The target is a NUDIX hydrolase from Heliorestis, possibly a single domain of it: MFRHRMRAAAILVNAQKQVLLIHHRHPRRQYHWLSPPGGGVEKGETIFEAAEREMLEECNLHCKAQKLLYVVEWLDEVRKIHHLELYIQVQYLAGTLQKGRDPEVDEKDQMIFDCFFMTEKEIRAAILPVYPTILRNQFWQDYERNFQNHQVYLGREVEEL

The starting binder is a nanobody, numbered sequentially along its chain: QVQLQESGGGLVQAGGSLRLSCAASGRTFSIIIMGWFRQAPGKEREFVAAINVIKGRTKYVDSVKGRFTISRDNSKNTVYLEMNSLKPEDTAVYYCGAMNHPRGRVSDPEKYQYWGQGTQVTVSS

The two are predicted to dock like this:
């Protein structure tokens, strides 16, 4: 029986053409991956509000949501969750980049390991998985065209093991 | 960045057993899934079995369930395919593949980034 979950994530590109990514660590499953700041959409929030809130919580940055860039569906067959992942272009307003932490969780159980800006070249060379996968390919062309006429819906990914 | 080397193939009589090994070297910490595929002459490469090397979860093609077992030894960065009750139709070159992400159908060879050279398994009647 599948649950549905909406996740909103913030895409921030700085003046040096680097995108902000979080190095996630699953403390019990030994998984590491890179993805933009983001999390579950809470009751009463829009996806824009969720992206702004998560940026503050996870990276200590104030930002303004501008545009929905991409939608990815992710079917997690292991955990029986049907994710709808929404990637939101944001504009930096204020703050200094600082990794967030969940105060109710011990340091060894924190999901956020680090956060930093990465260039296209660094992302293409990254050893860890990078989500959304478009960051390794078409994203940079879409960015150079100011997201004019880009493909928003990117389809479904499946995790079965 | 990652090299895969299969071994353990050979000639065996029907009903017999073989154990294949796939040793990974290089930047192996990024590997999430390892899988076995096989290819008989004139046929497409077909999925046999896969394992999540972190969590140990497995999947098999129906035709080998109950006969083949995939397992891992992370201390050696090695995955095994134990093949029992072998049949002539199991004759093929067996390839090991590795996937550096969990979001892909394990039966889809296009989702694997690394491949070995293959090892021949021949089952005689």
């Amino acid at each position: 029986m599948f649950r549905h979950r909406m996740r909103a994530a913030a895409i921030l590109v700085n003046a040096q053409k680097q995108v902000l990514l979080i190095h996630h660590r699953h403390p019990r499953r030994q998984y590491h991956w890179l993805s933009p700041p983001g999390g579950g959409v809470e009751k009463g929030e829009t996806i824009f509000e969720a992206a702004e809130r998560e940026m503050l919580e996870e990276c200590n940055l104030h930002c303004k949501a501008q545009k929905l860039l991409y939608v990815v569906e992710w079917l997690d067959e292991v955990r029986k969750i049907h994710h709808l992942e929404l990637y939101i272009q944001v504009q930096y307003l204020a703050g200094t980049l600082q990794k967030g932490r969940d105060p109710e969780v011990d340091e060894k159980d924190q999901m956020i390991f680090d956060c930093f800006f990465m260039t296209e070249k660094e992302i293409r060379a990254a050893i860890l998985p990078v989500y959304p996968t478009i960051l390794r390919n078409q994203f940079w062309q879409d960015y150079e065209r100011n997201f004019q006429n880009h493909q928003v819906y990117l389809g479904r990914e499946v995790e079965e093991l | 960045q990652v090299q895969l080397q299969e071994s353990g193939g050979g000639l065996v009589q029907a009903g017999g057993s073989l154990r294949l090994s796939c040793a990974a070297s290089g930047r192996t910490f990024s590997i999430i899934i390892m899988g076995w595929f096989r290819q008989a002459p004139g046929k497409e490469r077909e999925f046999v079995a896969a394992i999540n090397v972190i969590k140990g979860r497995t999947k098999y093609v129906d035709s080998v369930k109950g006969r083949f077992t995939i397992s891992r030894d992370n201390s050696k960065n090695t995955v095994y395919l134990e093949m029992n009750s072998l049949k002539p139709e199991d004759t093929a070159v067996y390839y090991c593949g590795a996937m550096n992400h969990p979001r892909g159908r394990v039966s889809d060879p296009e989702k694997y980034q690394y491949w070995g050279q293959g090892t021949q398994v021949t089952v005689s009647s």

The site on the target combines strand residues Y31, H32, W74, D76, E85 and E157 to E159 with loop residues R29, Q30, V78, R79, I127 to P129, Y131, E160 and L161. The binder's CDR1 lies against target Y31 and I127, CDR2 near R29 and L161, and CDR3 along the acidic stretch from E157 to E160.

All structures and effects on binding here are computed, not measured. Each candidate is made from, and compared with, the best design so far, called the parent sequence.

Determine whether binding rises after K55R, in CDR2.

Result: Yes, it is predicted to rise. K55 merely sits near the like charges of target R29 and R79. Arginine keeps those neighbours but adds a salt bridge with E159 and a hydrogen bond to the L161 backbone, probably through its longer reach and broad guanidinium group. This becomes the parent sequence.

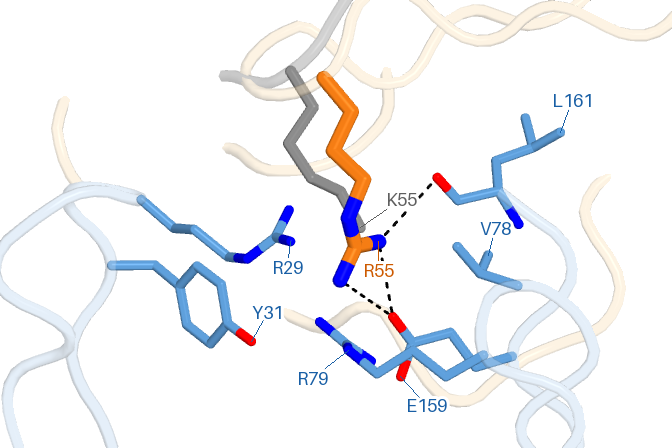
K55R near target R29, R79, E159 and L161, with the old side chain gray, the new one orange and target residues blue. Throughout, dashed lines are the polar contacts of just the one model drawn; the text follows the consensus of the predictions, so the two can differ.

Predict the consequence of R55I for target engagement.

Result: Probably weaker engagement, and the binder can no longer be placed reliably. Isoleucine cannot supply arginine's side-chain bonds to target E159 and L161, which may outweigh any relief from charge repulsion. R55 stays.

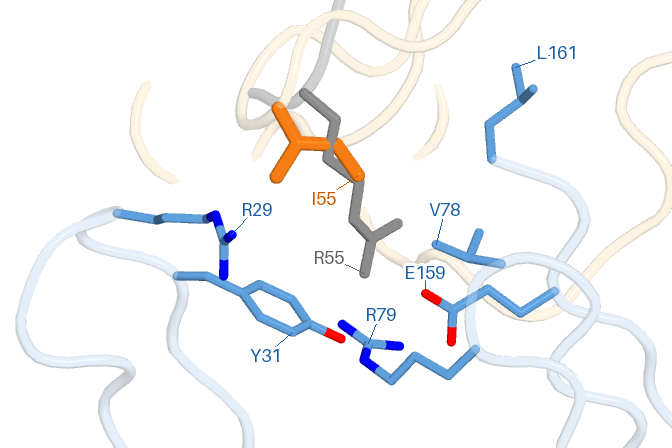
R55I with target R29, R79, E159 and L161.

True or false: the variant with R55Q and R57L in CDR2 and G104P in CDR3 binds less tightly than the parent sequence.

Result: True; predicted binding is far weaker, with no dependable pose. In the parent, R55 pairs with target E159, R57 rests on V78 and L161, and G104 makes a backbone hydrogen bond with V158. Glutamine lacks the charge and proline lacks a backbone NH, but no single replacement can be blamed.

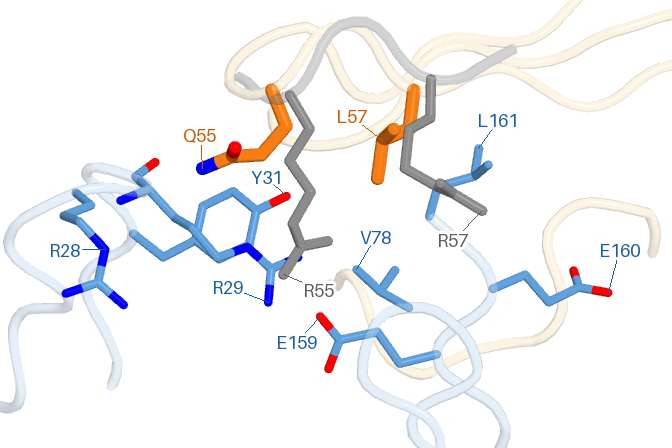
R55Q and R57L with target V78, E159 and L161.

If N100V were made in CDR3, would you call the result a stronger or weaker binder?

Result: Weaker, by prediction. N100 grazes target I127 and P129, and valine grazes only P129. Binder P102 loses its packing on target E159, while binder I54 and R55 gain contacts with target Y31. These mixed shifts do not clearly explain the drop.

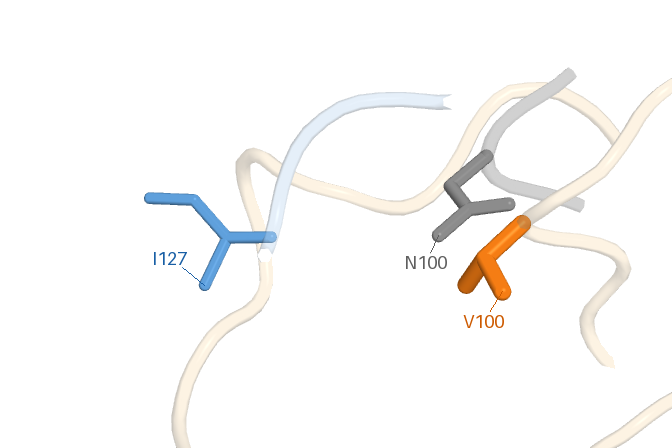
N100V beside target I127.

Determine whether binding rises after G104Y.

Result: No, it is expected to fall. Tyrosine packs on target T133, but the backbone bond to V158 disappears. Binder N100 and P102 gain contacts with target I127 and Y131, while binder R105 loses target E77 and V158, and binder K59 loses its packing on L161. The bulky ring seems to shift CDR3 away from the strand that glycine pairs with.

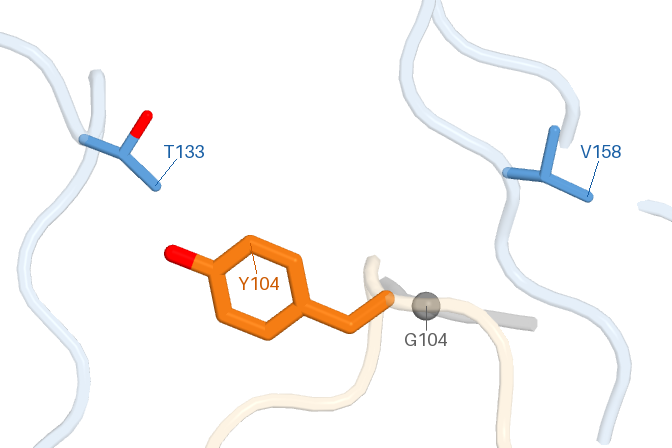
G104Y with target T133 and V158.

Predict the consequence of I51A and I54E in CDR2, together with R105N in CDR3, for target engagement.

Result: Probably weaker engagement, with the binder's position uncertain. In the parent, I51 only brushes target L161, I54 leans on R29, and R105 forms salt bridges with E77 and E160 while packing on V158. Losing that positive charge is a plausible cause, though the replacements are not separated.

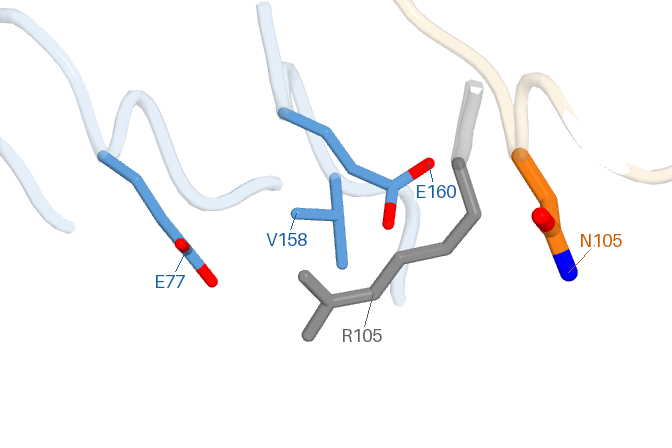
R105N with target E77, V158 and E160.

True or false: the variant with I51E, I54L and R105P binds less tightly than the parent sequence.

Result: True; modelled binding drops sharply, and no trustworthy pose emerges. Proline removes the charge facing target E77 and E160 and constrains the CDR3 backbone, while glutamate puts a charge at a formerly hydrophobic position. Either could contribute, as could the leucine.

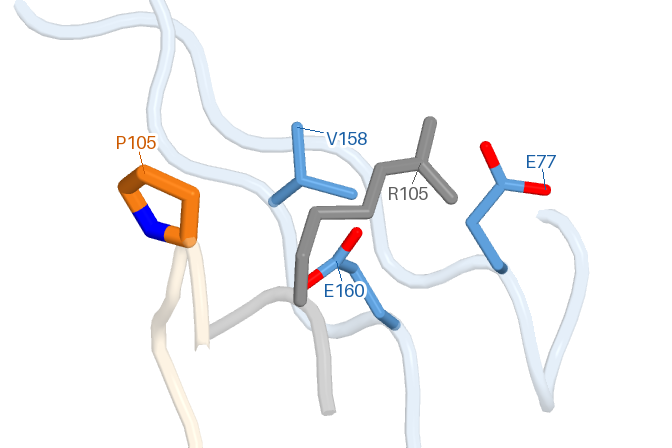
R105P with target E77, V158 and E160.

If R103H were made in CDR3, would you call the result a stronger or weaker binder?

Result: Much weaker, as computed, and without a settled pose. R103 lies against target W74 and Y131 and forms salt bridges with E85 and E157. Histidine is shorter and mostly neutral, so it probably cannot serve the aromatic and acidic partners together.

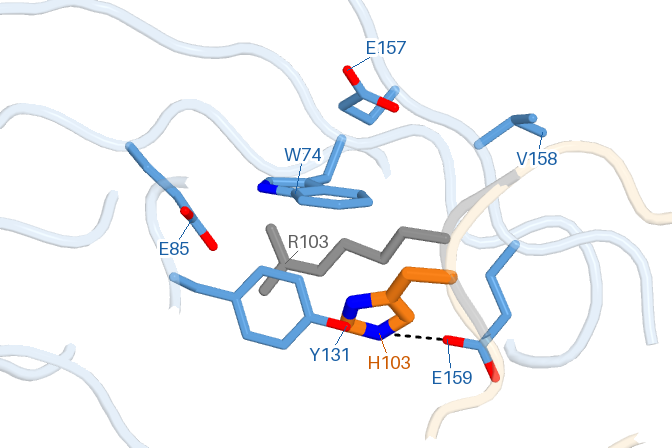
R103H among target W74, E85, Y131 and E157.

Determine whether binding rises after R105S.

Result: No, it is predicted to fall steeply, leaving the pose unresolved. Serine has neither the charge to pair with target E77 and E160 nor the length to cover V158. This replacement stands alone, so it shows that position 105 matters in its own right.

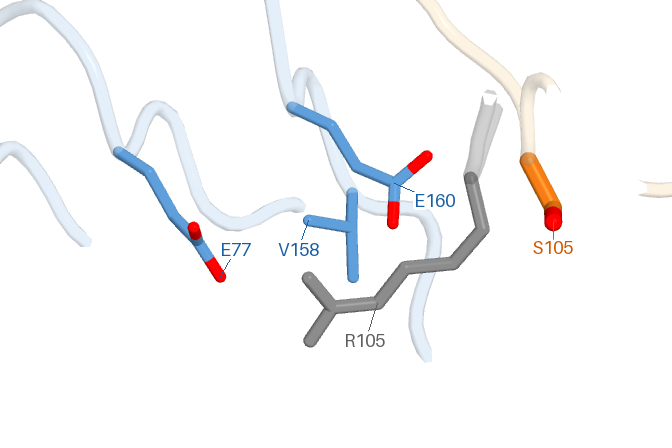
R105S with target E77, V158 and E160.

Predict the consequence of S30I and I32V in CDR1, together with I54G in CDR2, for target engagement.

Result: Probably stronger engagement. Where S30 skims target I127, isoleucine packs on I127 and L128, a good chemical match. V32 keeps the contact with target Y31, while G54 gives up target R29, on which binder R55 now packs. The backbones of binder T28 and I31 gain hydrogen bonds to target Q30, although binder I33 leaves L161. The credit is shared, and all three replacements enter the parent sequence.

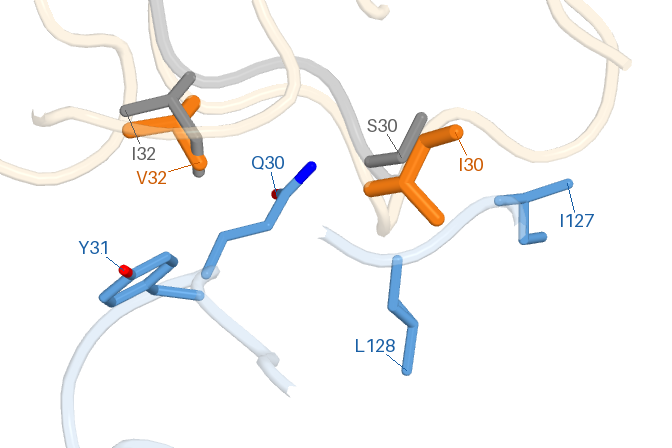
S30I and I32V with target Q30, Y31, I127 and L128.

True or false: the R103E variant binds less tightly than the parent sequence.

Result: True; it is expected to bind far less tightly, and its placement is unreliable. Glutamate puts a negative charge where arginine pairs with target E85 and E157. Together with the histidine result, this suggests a need for a long, positive side chain.

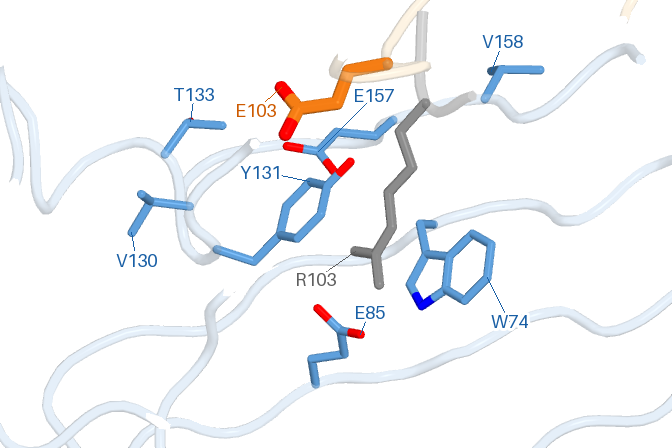
R103E, laid onto the parent's pose, with target W74, E85, Y131 and E157.

If N100D were made, would you call the result a stronger or weaker binder?

Result: Far weaker, in the prediction. In the current parent, N100 hydrogen-bonds to the backbone of target I127, whereas aspartate only brushes P129. Binder I30 also loses target I127, and binder I31 its bond to target Q30. Aspartate, like valine, lacks asparagine's side-chain hydrogen-bond donor, which may be what this position needs.

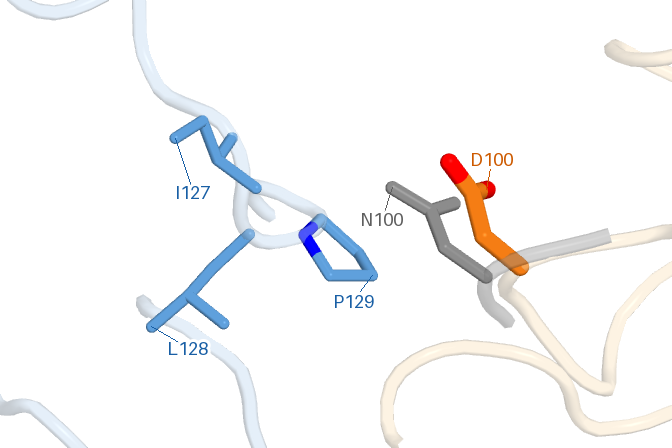
N100D near target I127, L128 and P129.

Determine whether binding rises after R55I, now made in the parent sequence carrying I30, V32 and G54.

Result: No, computed binding falls. This time the contacts can be read: isoleucine keeps the packing on target R29 but loses V78, the E159 salt bridge and all contact with L161. Hydrophobic bulk apparently replaces only part of what arginine does.

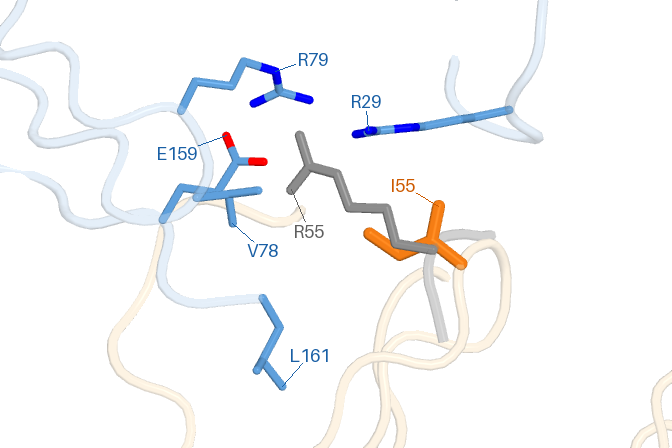
R55I with target R29, V78, E159 and L161.

Predict the consequence of R27Y and I30R in CDR1, together with R57K in CDR2, for target engagement.

Result: Probably much weaker engagement. R27 packs on target I127, but tyrosine hardly reaches it, and binder R30 retains only L128. K57 keeps L161 and trades V78 for a hydrogen bond to the E160 backbone. The CDR1 backbone bonds to target Q30 vanish, as does binder R55's packing on target R29. A loosened CDR1 may be responsible, but no replacement is isolated.

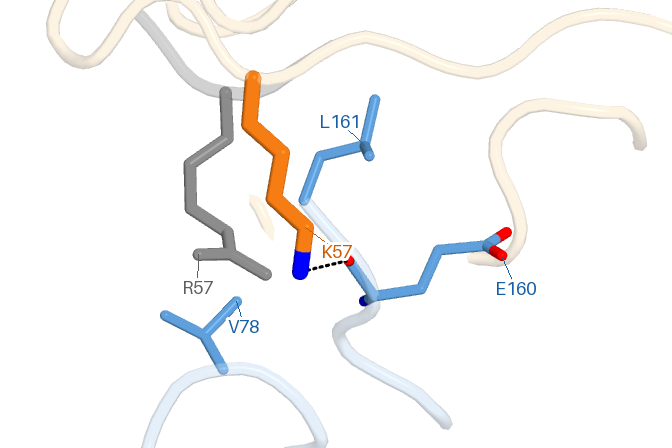
R57K with target V78, E160 and L161.

True or false: the variant with H101D in CDR3 binds less tightly than the parent sequence.

Result: False; it is predicted to bind more tightly. Histidine packs on target P129. Aspartate keeps that contact and adds packing and a hydrogen bond with Y131, whose hydroxyl is a natural partner for a carboxylate. D101 joins the parent sequence.

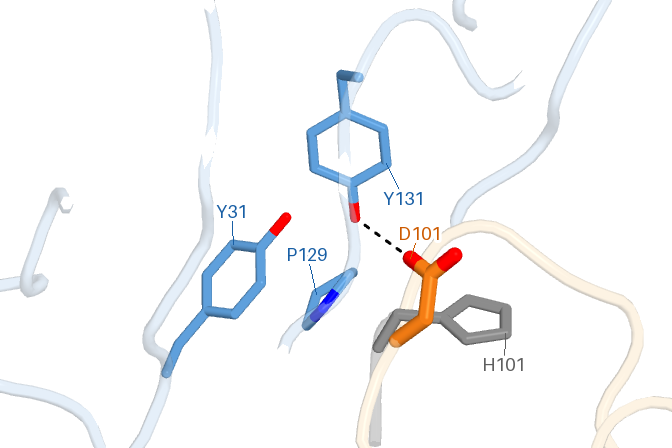
H101D with target Y31, P129 and Y131.

If R57G, R103K and R105K were made together, would you call the result a stronger or weaker binder?

Result: Much weaker, as modelled, with no convincing pose. Glycine removes the side chain lying on target V78 and L161. The lysines preserve the charges facing E85, E157 and E160, but lack arginine's flat, multi-donor tip. Keeping those charges is not enough in this combination, though lysine alone remains untested at either position.

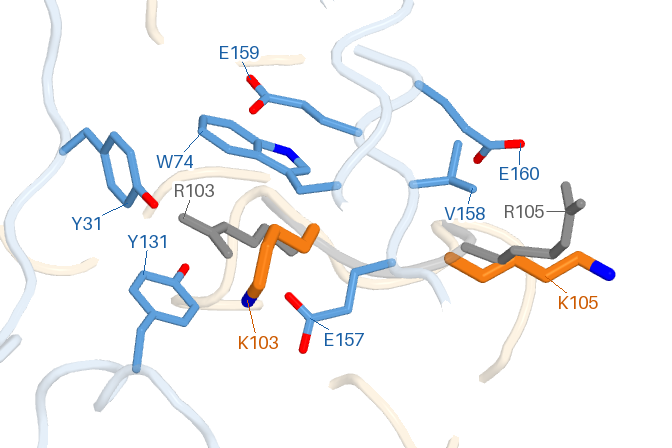
R103K and R105K, laid onto the parent's pose, with target W74, Y131, E157 and E160.

The best design overall carries S30I, I32V, I54G, K55R and H101D: QVQLQESGGGLVQAGGSLRLSCAASGRTFIIVIMGWFRQAPGKEREFVAAINVGRGRTKYVDSVKGRFTISRDNSKNTVYLEMNSLKPEDTAVYYCGAMNDPRGRVSDPEKYQYWGQGTQVTVSS

Its interface is modelled with confidence, and it is predicted to bind far better than the starting nanobody.

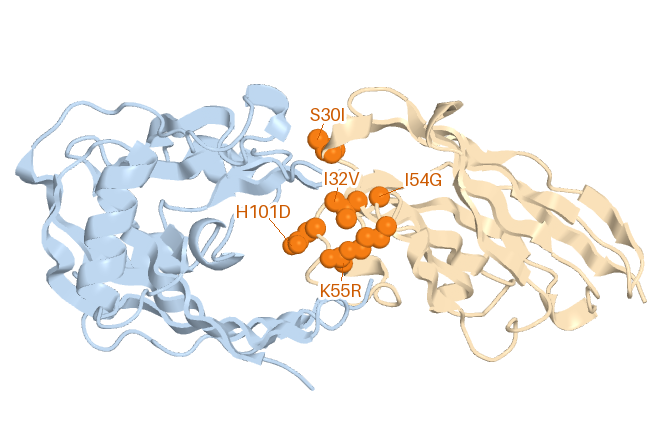
The final complex, with the target pale blue, the binder pale orange and side chains that differ from the start as orange spheres.

So what does this target want? The predictions favor arginines facing its acidic residues: binder R103 against target W74 and Y131 and paired with E85 and E157, binder R105 paired with E160, and binder R55 reaching E159 and the L161 backbone. They favor glycine at 104, which lets CDR3 pair with the backbone of target V158. Along the target's I127 to Y131 loop, they favor binder N100 bonding to the I127 backbone and binder D101 bonding to Y131. Hydrophobic binder I30 on target I127 and L128, and binder R57 on V78 and L161, also appear useful, although neither is tested alone.

The predictions argue against shortening or reversing the positive side chain at 103, serine at 105, isoleucine at 55, a bulky ring at 104, and valine or aspartate at 100. Charge is best judged by its immediate partners: aspartate is favored at 101 and strongly disfavored one position earlier.